The target is an arsenate reductase from an unclassified Psychromonas.

Target sequence: MSRSSSLNVLFLCTGNSCRSQMAEGFANELKIPNVNFFSAGTEPQELNEIAVSVMQEVEIDISKHRSKTPLELGDIKFDFVFTVCDSANKACPAYFNDSTVICHLFDDPPFMAKGLNDTQDIMNCYRYVRDEIGVWIVALSNSILSENQRVLSQS

Starting minibinder: SELEVVRRIRRAARRQVRQLQEAGDRAGLRRFARAAKRKFELFLSFDDEDVRRQARSMIAELERVIRQ

The two are predicted to dock like this:
Amino acid sequence: MSRSSSLNVLFLCTGNSCRSQMAEGFANELKIPNVNFFSAGTEPQELNEIAVSVMQEVEIDISKHRSKTPLELGDIKFDFVFTVCDSANKACPAYFNDSTVICHLFDDPPFMAKGLNDTQDIMNCYRYVRDEIGVWIVALSNSILSENQRVLSQS
Amino acid sequence: SELEVVRRIRRAARRQVRQLQEAGDRAGLRRFARAAKRKFELFLSFDDEDVRRQARSMIAELERVIRQ
């Protein structure tokens, strides 16, 4: 009769190696009951080691995360899909027709670091984007909680 | 929790300020502090009073840095 009261949220980018992994890491750390967070990529690339390192600096361990396609997540119905990389790839995959899809772009840390040789300069590109994502996830949790309460009260 | 994540982001911001001060990079420090302030301002409208308090405290700290 009634469905589960949990929400499923997907963070989607191209590689699923950096930005969407950071987003999933921060979101999981919120520990919101009845909200499940996932990440995926349209063209998965290996998990970025610098992303793992800068996330460790904020005490979030994503070292065991895996890059994967949305199909590899199985038959999950997503309530929200956040596309977090360049909207030039805005052909949102057709399998998200029933989801609320929202675009919220972040700069690409590997691209920002291109041509830099100093380790701290490279790390700072990733730290900048990490902090942008972290702040956004906390702000988003306030919205997700409000939406979750509205859905539950209307059941 | 939101508060716990905000505290971690604050610690990272403070560490970055210290690193830029120690490097003597005044222009970089002001740029970072202005950007960080804008980020923490997003939390001023949160329902959680502790989150708002953490944000106000950090904003005040960053404003001091910008004025130097």

All structures, and all judgments of whether binding rose, fell or held steady, came from computation rather than measurement.

## Positions 5 and 16

With V5R and Q16Y, predicted binding was sharply reduced, and no reliable complex emerged. Binder Val5 had nestled against target Phe26, Glu29, Leu30 and Val138, while Gln16 hydrogen-bonded to target Asn124. Arginine probably suited that largely nonpolar patch poorly, though tyrosine may also have contributed.

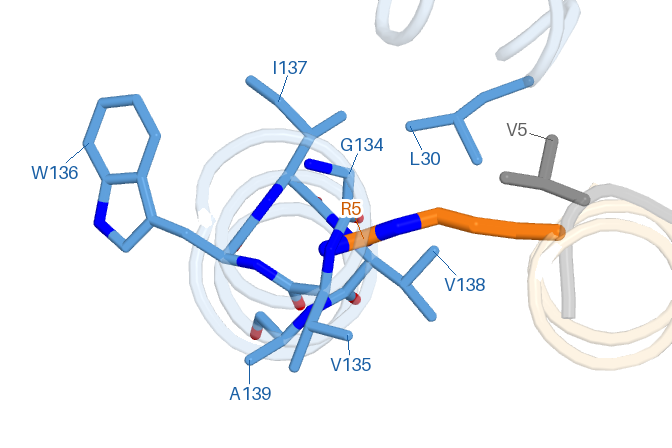
V5R overlaid on the parent pose, with the old side chain gray, the new one orange and target residues, including Leu30 and Val138, blue. Here and below, any dashes link polar atoms that lie close in one sampled model; the text goes by what most predictions agree on, which may be fewer bonds.

## Position 8

R8V alone sent computed binding far down. Arg8, in the binder's first helix, had formed a salt bridge with target Glu29, touched Val58 and Glu59, and hydrogen-bonded to the Glu59 backbone. Short, uncharged valine cannot make those polar bonds, which likely explains why the variant could not be placed reliably.

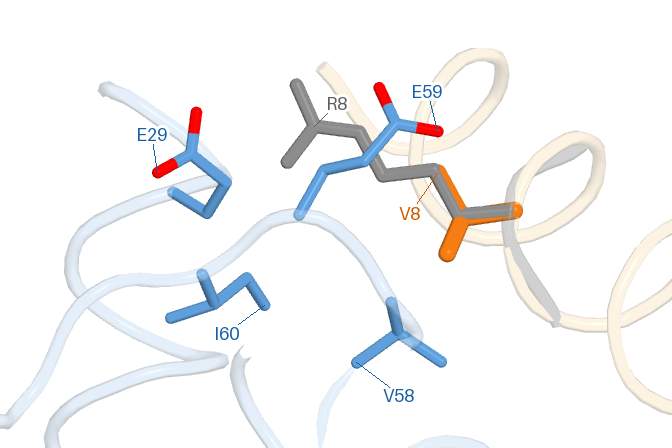
R8V overlaid on the parent pose near target Glu29, Val58 and Glu59.

## Positions 8 and 16

R8Q with Q16L was expected to hurt badly and left the binding mode uncertain. Glutamine can donate hydrogen bonds but lacks arginine's charge for target Glu29, and leucine cannot reproduce Gln16's bond to target Asn124. Either loss could have mattered.

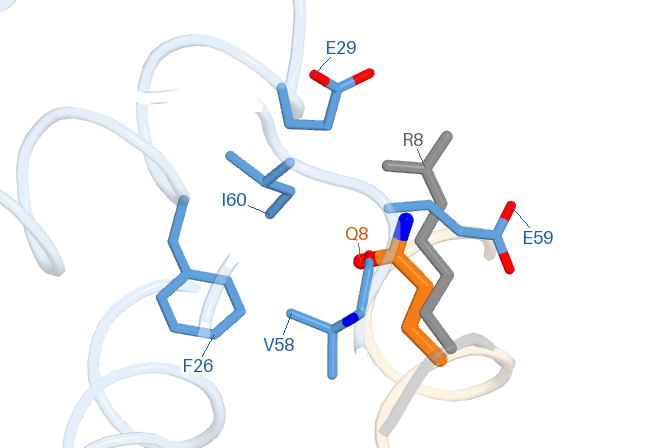
R8Q overlaid on the parent pose near target Phe26, Glu29 and Glu59.

## Positions 2 and 47

The modelled interface deteriorated with E2Q and D47L. Binder Gln2 kept Glu2's hydrogen bond to target Ser141 and added one to Asn142. Loop residue 47, which had only grazed target Asn142, now lay against Val138 and Ala139. Although the first helix also gained contacts, binder Phe43 and Phe46 lost target Val138, and Lys39 lost Val135, which may have outweighed the gains.

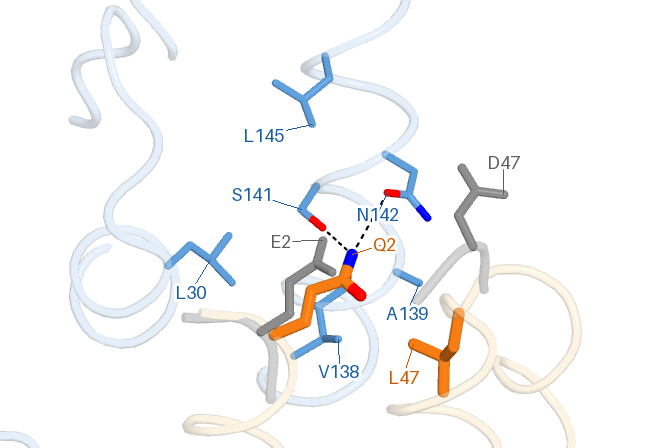
E2Q and D47L beside target Val138, Ala139, Ser141 and Asn142.

## Positions 19 and 42

Q19A and L42R lowered computed binding steeply, leaving no dependable pose. Binder Gln19 had merely brushed target Arg127, as Leu42 had Val135, so the old contacts do not explain the drop.

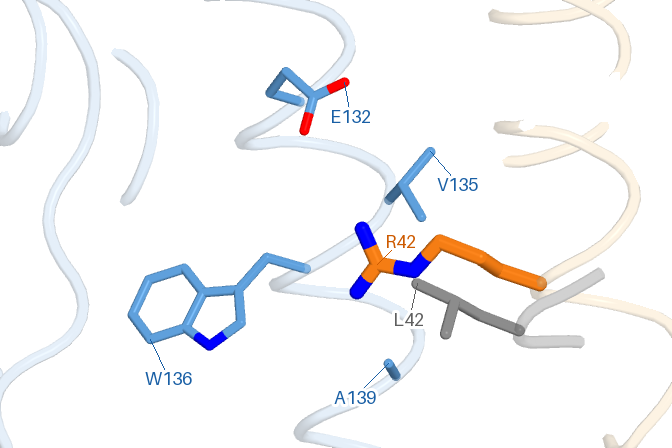
L42R beside target Glu132, Val135 and Trp136.

## Positions 9 and 57

I9M and S57G improved predicted binding. Binder Ile9 had rested on target Gly134 and Val135, whereas Met9 lay across Asp131 and Gly134. Flexible methionine may fit better over the shallow surface a glycine leaves. Binder Lys39 also gained contact with target Tyr128, including a hydrogen bond to its backbone. Position 57, in the third helix, made no lasting target contact either way, but its contribution was not separated. Both replacements entered the parent sequence.

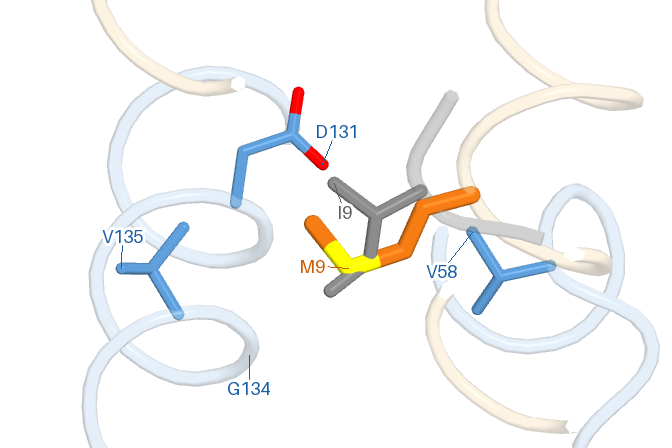
I9M beside target Asp131, Gly134 and Val135.

## Position 1

Computed binding fell heavily with S1Q, and the complex became uncertain. Binder Ser1 had bonded to target Glu29 and Leu30 backbone to backbone. Glutamine has the same backbone groups, so these contacts do not account for the result.

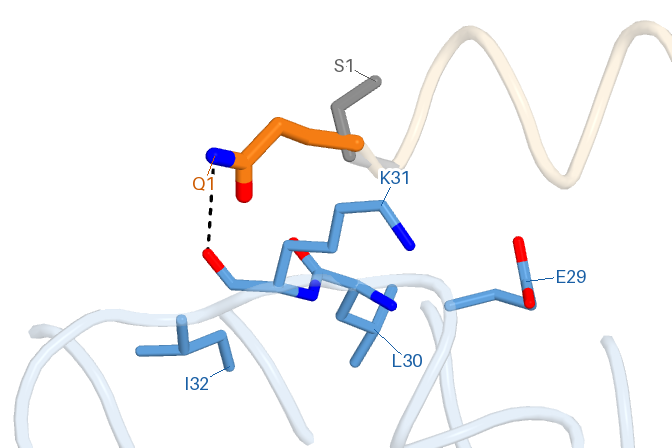
S1Q beside target Glu29, Leu30 and Lys31.

## Positions 39 and 46

Combining K39A with F46M greatly reduced predicted binding and gave no trustworthy placement. Lys39, in the binder's second helix, had touched target Tyr128, Asp131 and Glu132, and Phe46 had covered target Val138 and Ala139. Alanine's short reach or the missing aromatic ring could have been responsible.

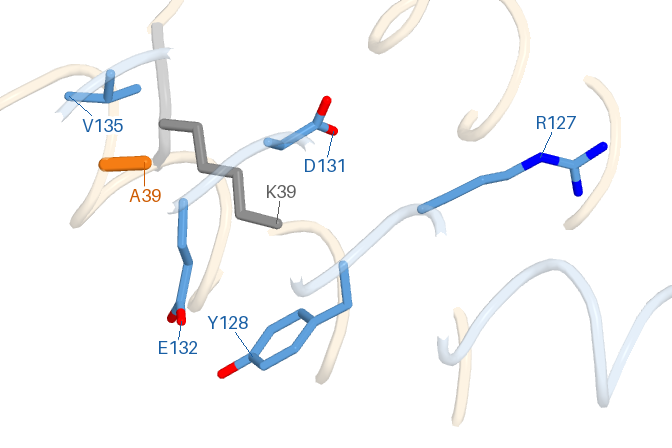
K39A beside target Tyr128, Asp131 and Glu132.

## Positions 9 and 15

The modelled interface deteriorated severely with M9A and R15K, losing any clear pose. Alanine probably could not span target Asp131 and Gly134 as Met9 had. Lysine kept the charge with which binder Arg15 had paired with target Glu59, but may not have reproduced its hydrogen bond to the Glu57 backbone.

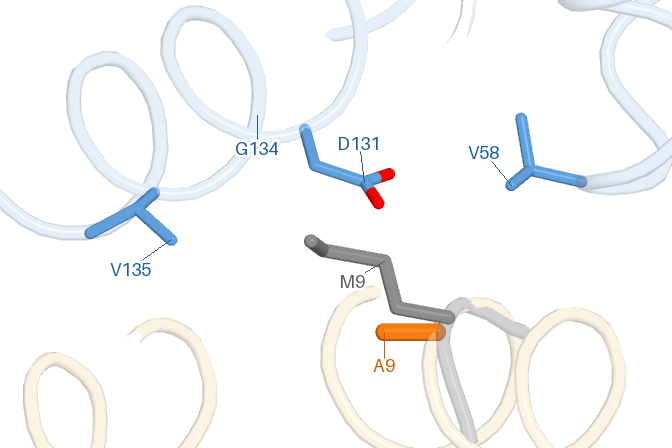
M9A overlaid on the parent pose near target Asp131 and Gly134.

## Positions 9 and 11

For M9Q with R11K, computed binding went down a long way, and docking was unresolved. Glutamine approaches methionine in length but would bring a polar amide against target Gly134. Lysine may also have altered binder Arg11's salt bridge with target Glu59.

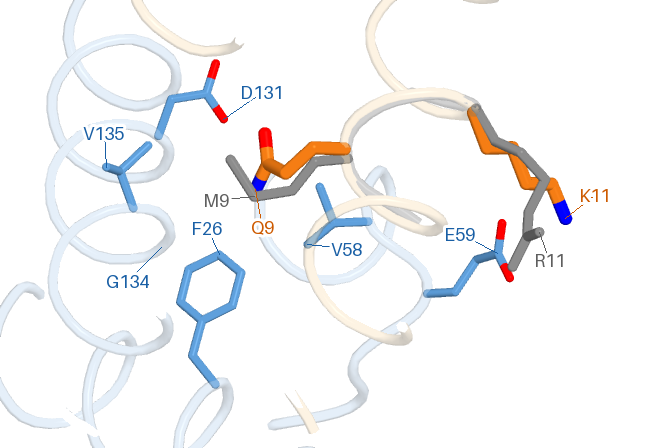
M9Q and R11K overlaid on the parent pose near target Glu59, Asp131 and Gly134.

## Positions 2 and 19

E2H and Q19W were expected to hurt considerably. Binder His2 kept the hydrogen bond to target Ser141 while trading Val138 for Leu30. Trp19 reached target Gln120, and Met9 gained Phe26, but Lys39 lost its bond to the target's Tyr128 backbone. These modest shifts do not readily explain so large a decline.

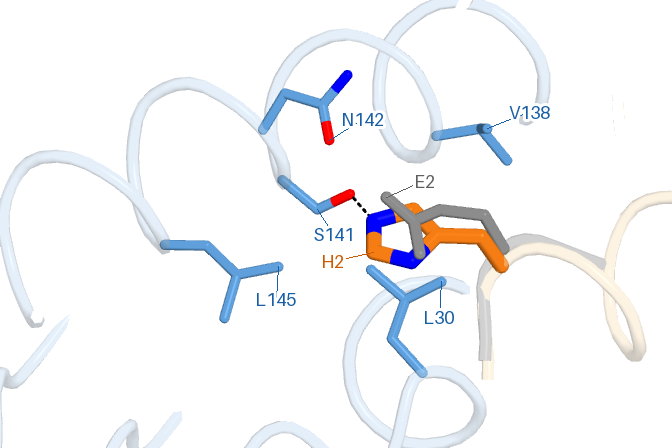
E2H beside target Leu30, Val138 and Ser141.

## Positions 9 and 46

Predicted binding was much reduced by M9A with F46M, and no convincing complex formed. The pair shortened the binder side chain over target Gly134 and removed the ring over Val138 and Ala139. Weaker nonpolar packing is a plausible cause, though neither replacement was tested alone.

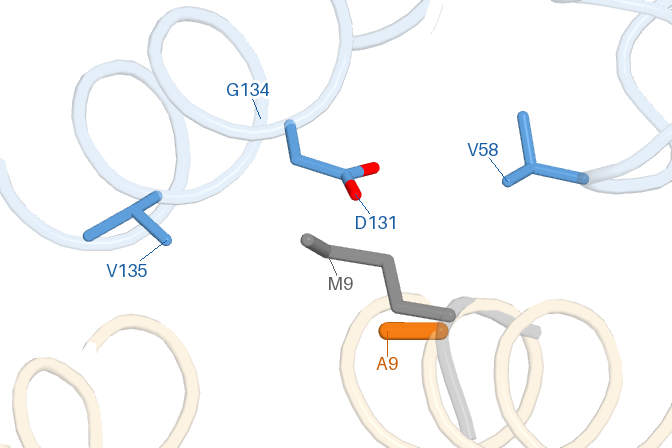
M9A overlaid on the parent pose near target Asp131, Gly134 and Val135.

## Positions 2 and 39

E2R with K39A drove computed binding sharply down, leaving the pose in doubt. Arginine reversed the charge of a binder residue touching target Val138 and Ser141, while alanine removed the long side chain beside target Tyr128, Asp131 and Glu132. Their effects could not be told apart.

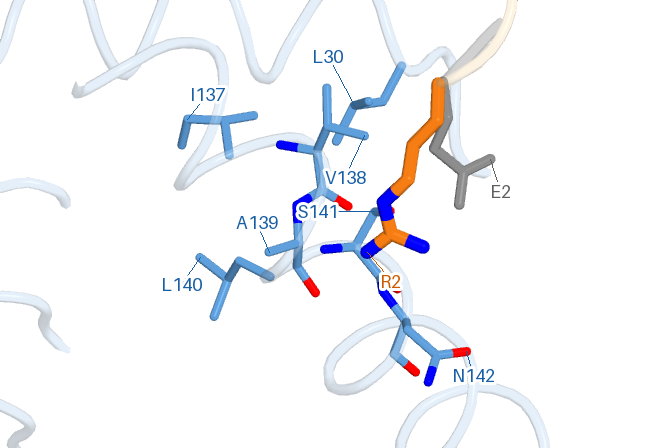
E2R overlaid on the parent pose near target Leu30, Val138 and Ser141.

## Positions 9 and 12

With M9F and A12Y, the modelled interface deteriorated drastically and had no settled arrangement. Binder Met9 had lain against target Asp131 and Gly134, and Ala12 against Val58. Two rigid rings on the same helical face may have held the binder away from the target.

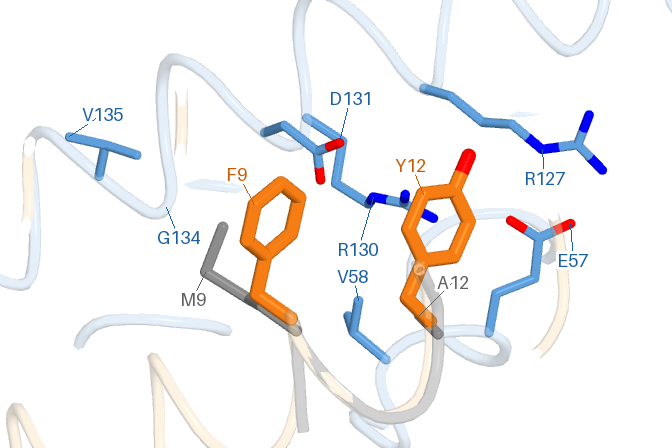
M9F and A12Y overlaid on the parent pose near target Val58, Asp131 and Gly134.

## Positions 8 and 9

R8N and M9H cut predicted binding severely, with no credible pose remaining. Like valine and glutamine, asparagine could not replace binder Arg8's salt bridge to target Glu29. Histidine also put a polar ring where methionine had met target Gly134.

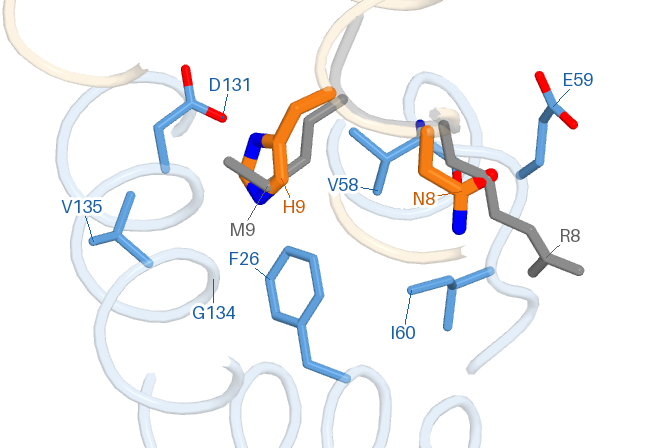
R8N and M9H overlaid on the parent pose near target Val58, Glu59 and Gly134.

## Position 39

K39N alone raised computed binding. Binder Asn39 gave up lysine's contacts with target Tyr128, Asp131 and Glu132 and settled against Val135, while binder Ala35 picked up Tyr128. A positive charge was evidently unnecessary here, and the shorter side chain may have let the second helix sit more snugly. K39N joined the parent sequence.

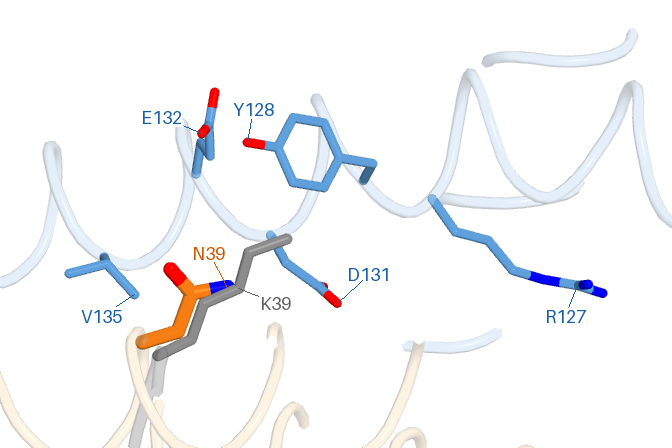
K39N beside target Tyr128, Asp131, Glu132 and Val135.

## Positions 2 and 42

The modelled interface improved with E2P and L42K, and both were kept. Binder Pro2 touched target Leu30, giving up Glu2's contact with Val138 and hydrogen bonds to Ser141 and Asn142. Lys42 lay against target Val135, as Leu42 had by then. Binder Val6 gained target Val138, while Ala35 lost Tyr128 and Phe46 lost Ala139. Proline often suits the start of a helix, and lysine's carbon chain can cover a valine, but neither replacement can be credited alone.

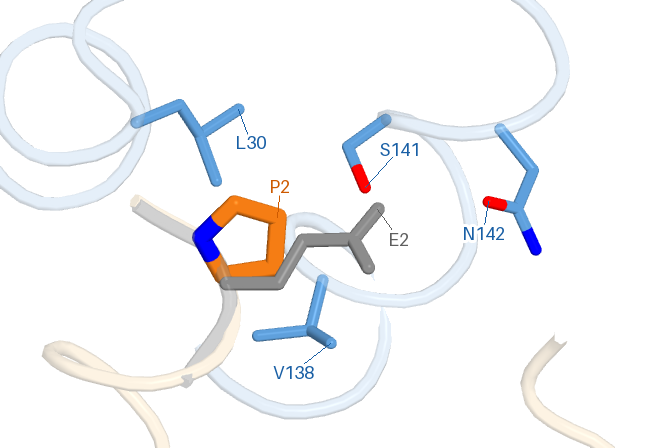
E2P beside target Leu30, Val138, Ser141 and Asn142.

## What the predictions favor

The best design carried E2P, I9M, K39N, L42K and S57G. Its interface was modelled with confidence, and its predicted binding was far better than at the start.

Final minibinder: SPLEVVRRMRRAARRQVRQLQEAGDRAGLRRFARAAKRNFEKFLSFDDEDVRRQARGMIAELERVIRQ

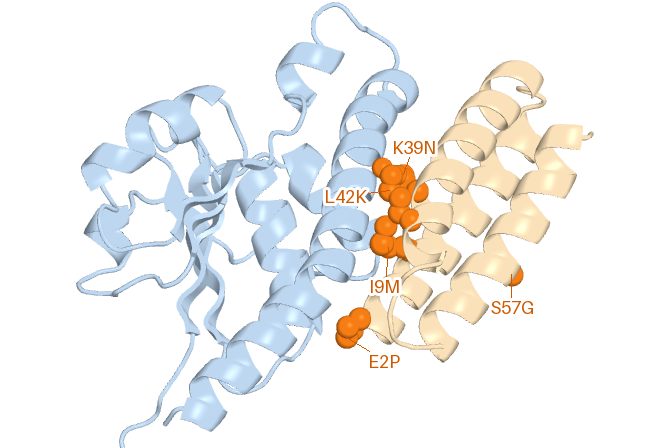
The final complex, with the target pale blue, the binder pale orange and side chains that differ from the start as orange spheres.

The predictions favor a first helix that offers positive charge to the target's acidic patch. Binder Arg8, pairing with target Glu29, has the clearest support, and Arg11 and Arg15 add bonds to Glu59 and the Glu57 backbone. Alongside them, the favored residues are compact Val5 against target Phe26 and Val138, flexible Met9 over Gly134, small Ala12 against Val58, and polar Gln16 at Asn124. Further along the binder, Asn39, Lys42, Phe43 and Phe46 cover target Val135 and Val138. Asparagine is preferred to lysine at binder position 39, and position 2 needs no hydrogen bond to the target.

The clearest things to avoid are losing Arg8 and replacing Ser1 with glutamine. Charge at position 5, small, polar or aromatic residues at 9, bulk at 12 and loss of Phe46 also look unfavorable, although each was seen only alongside another replacement.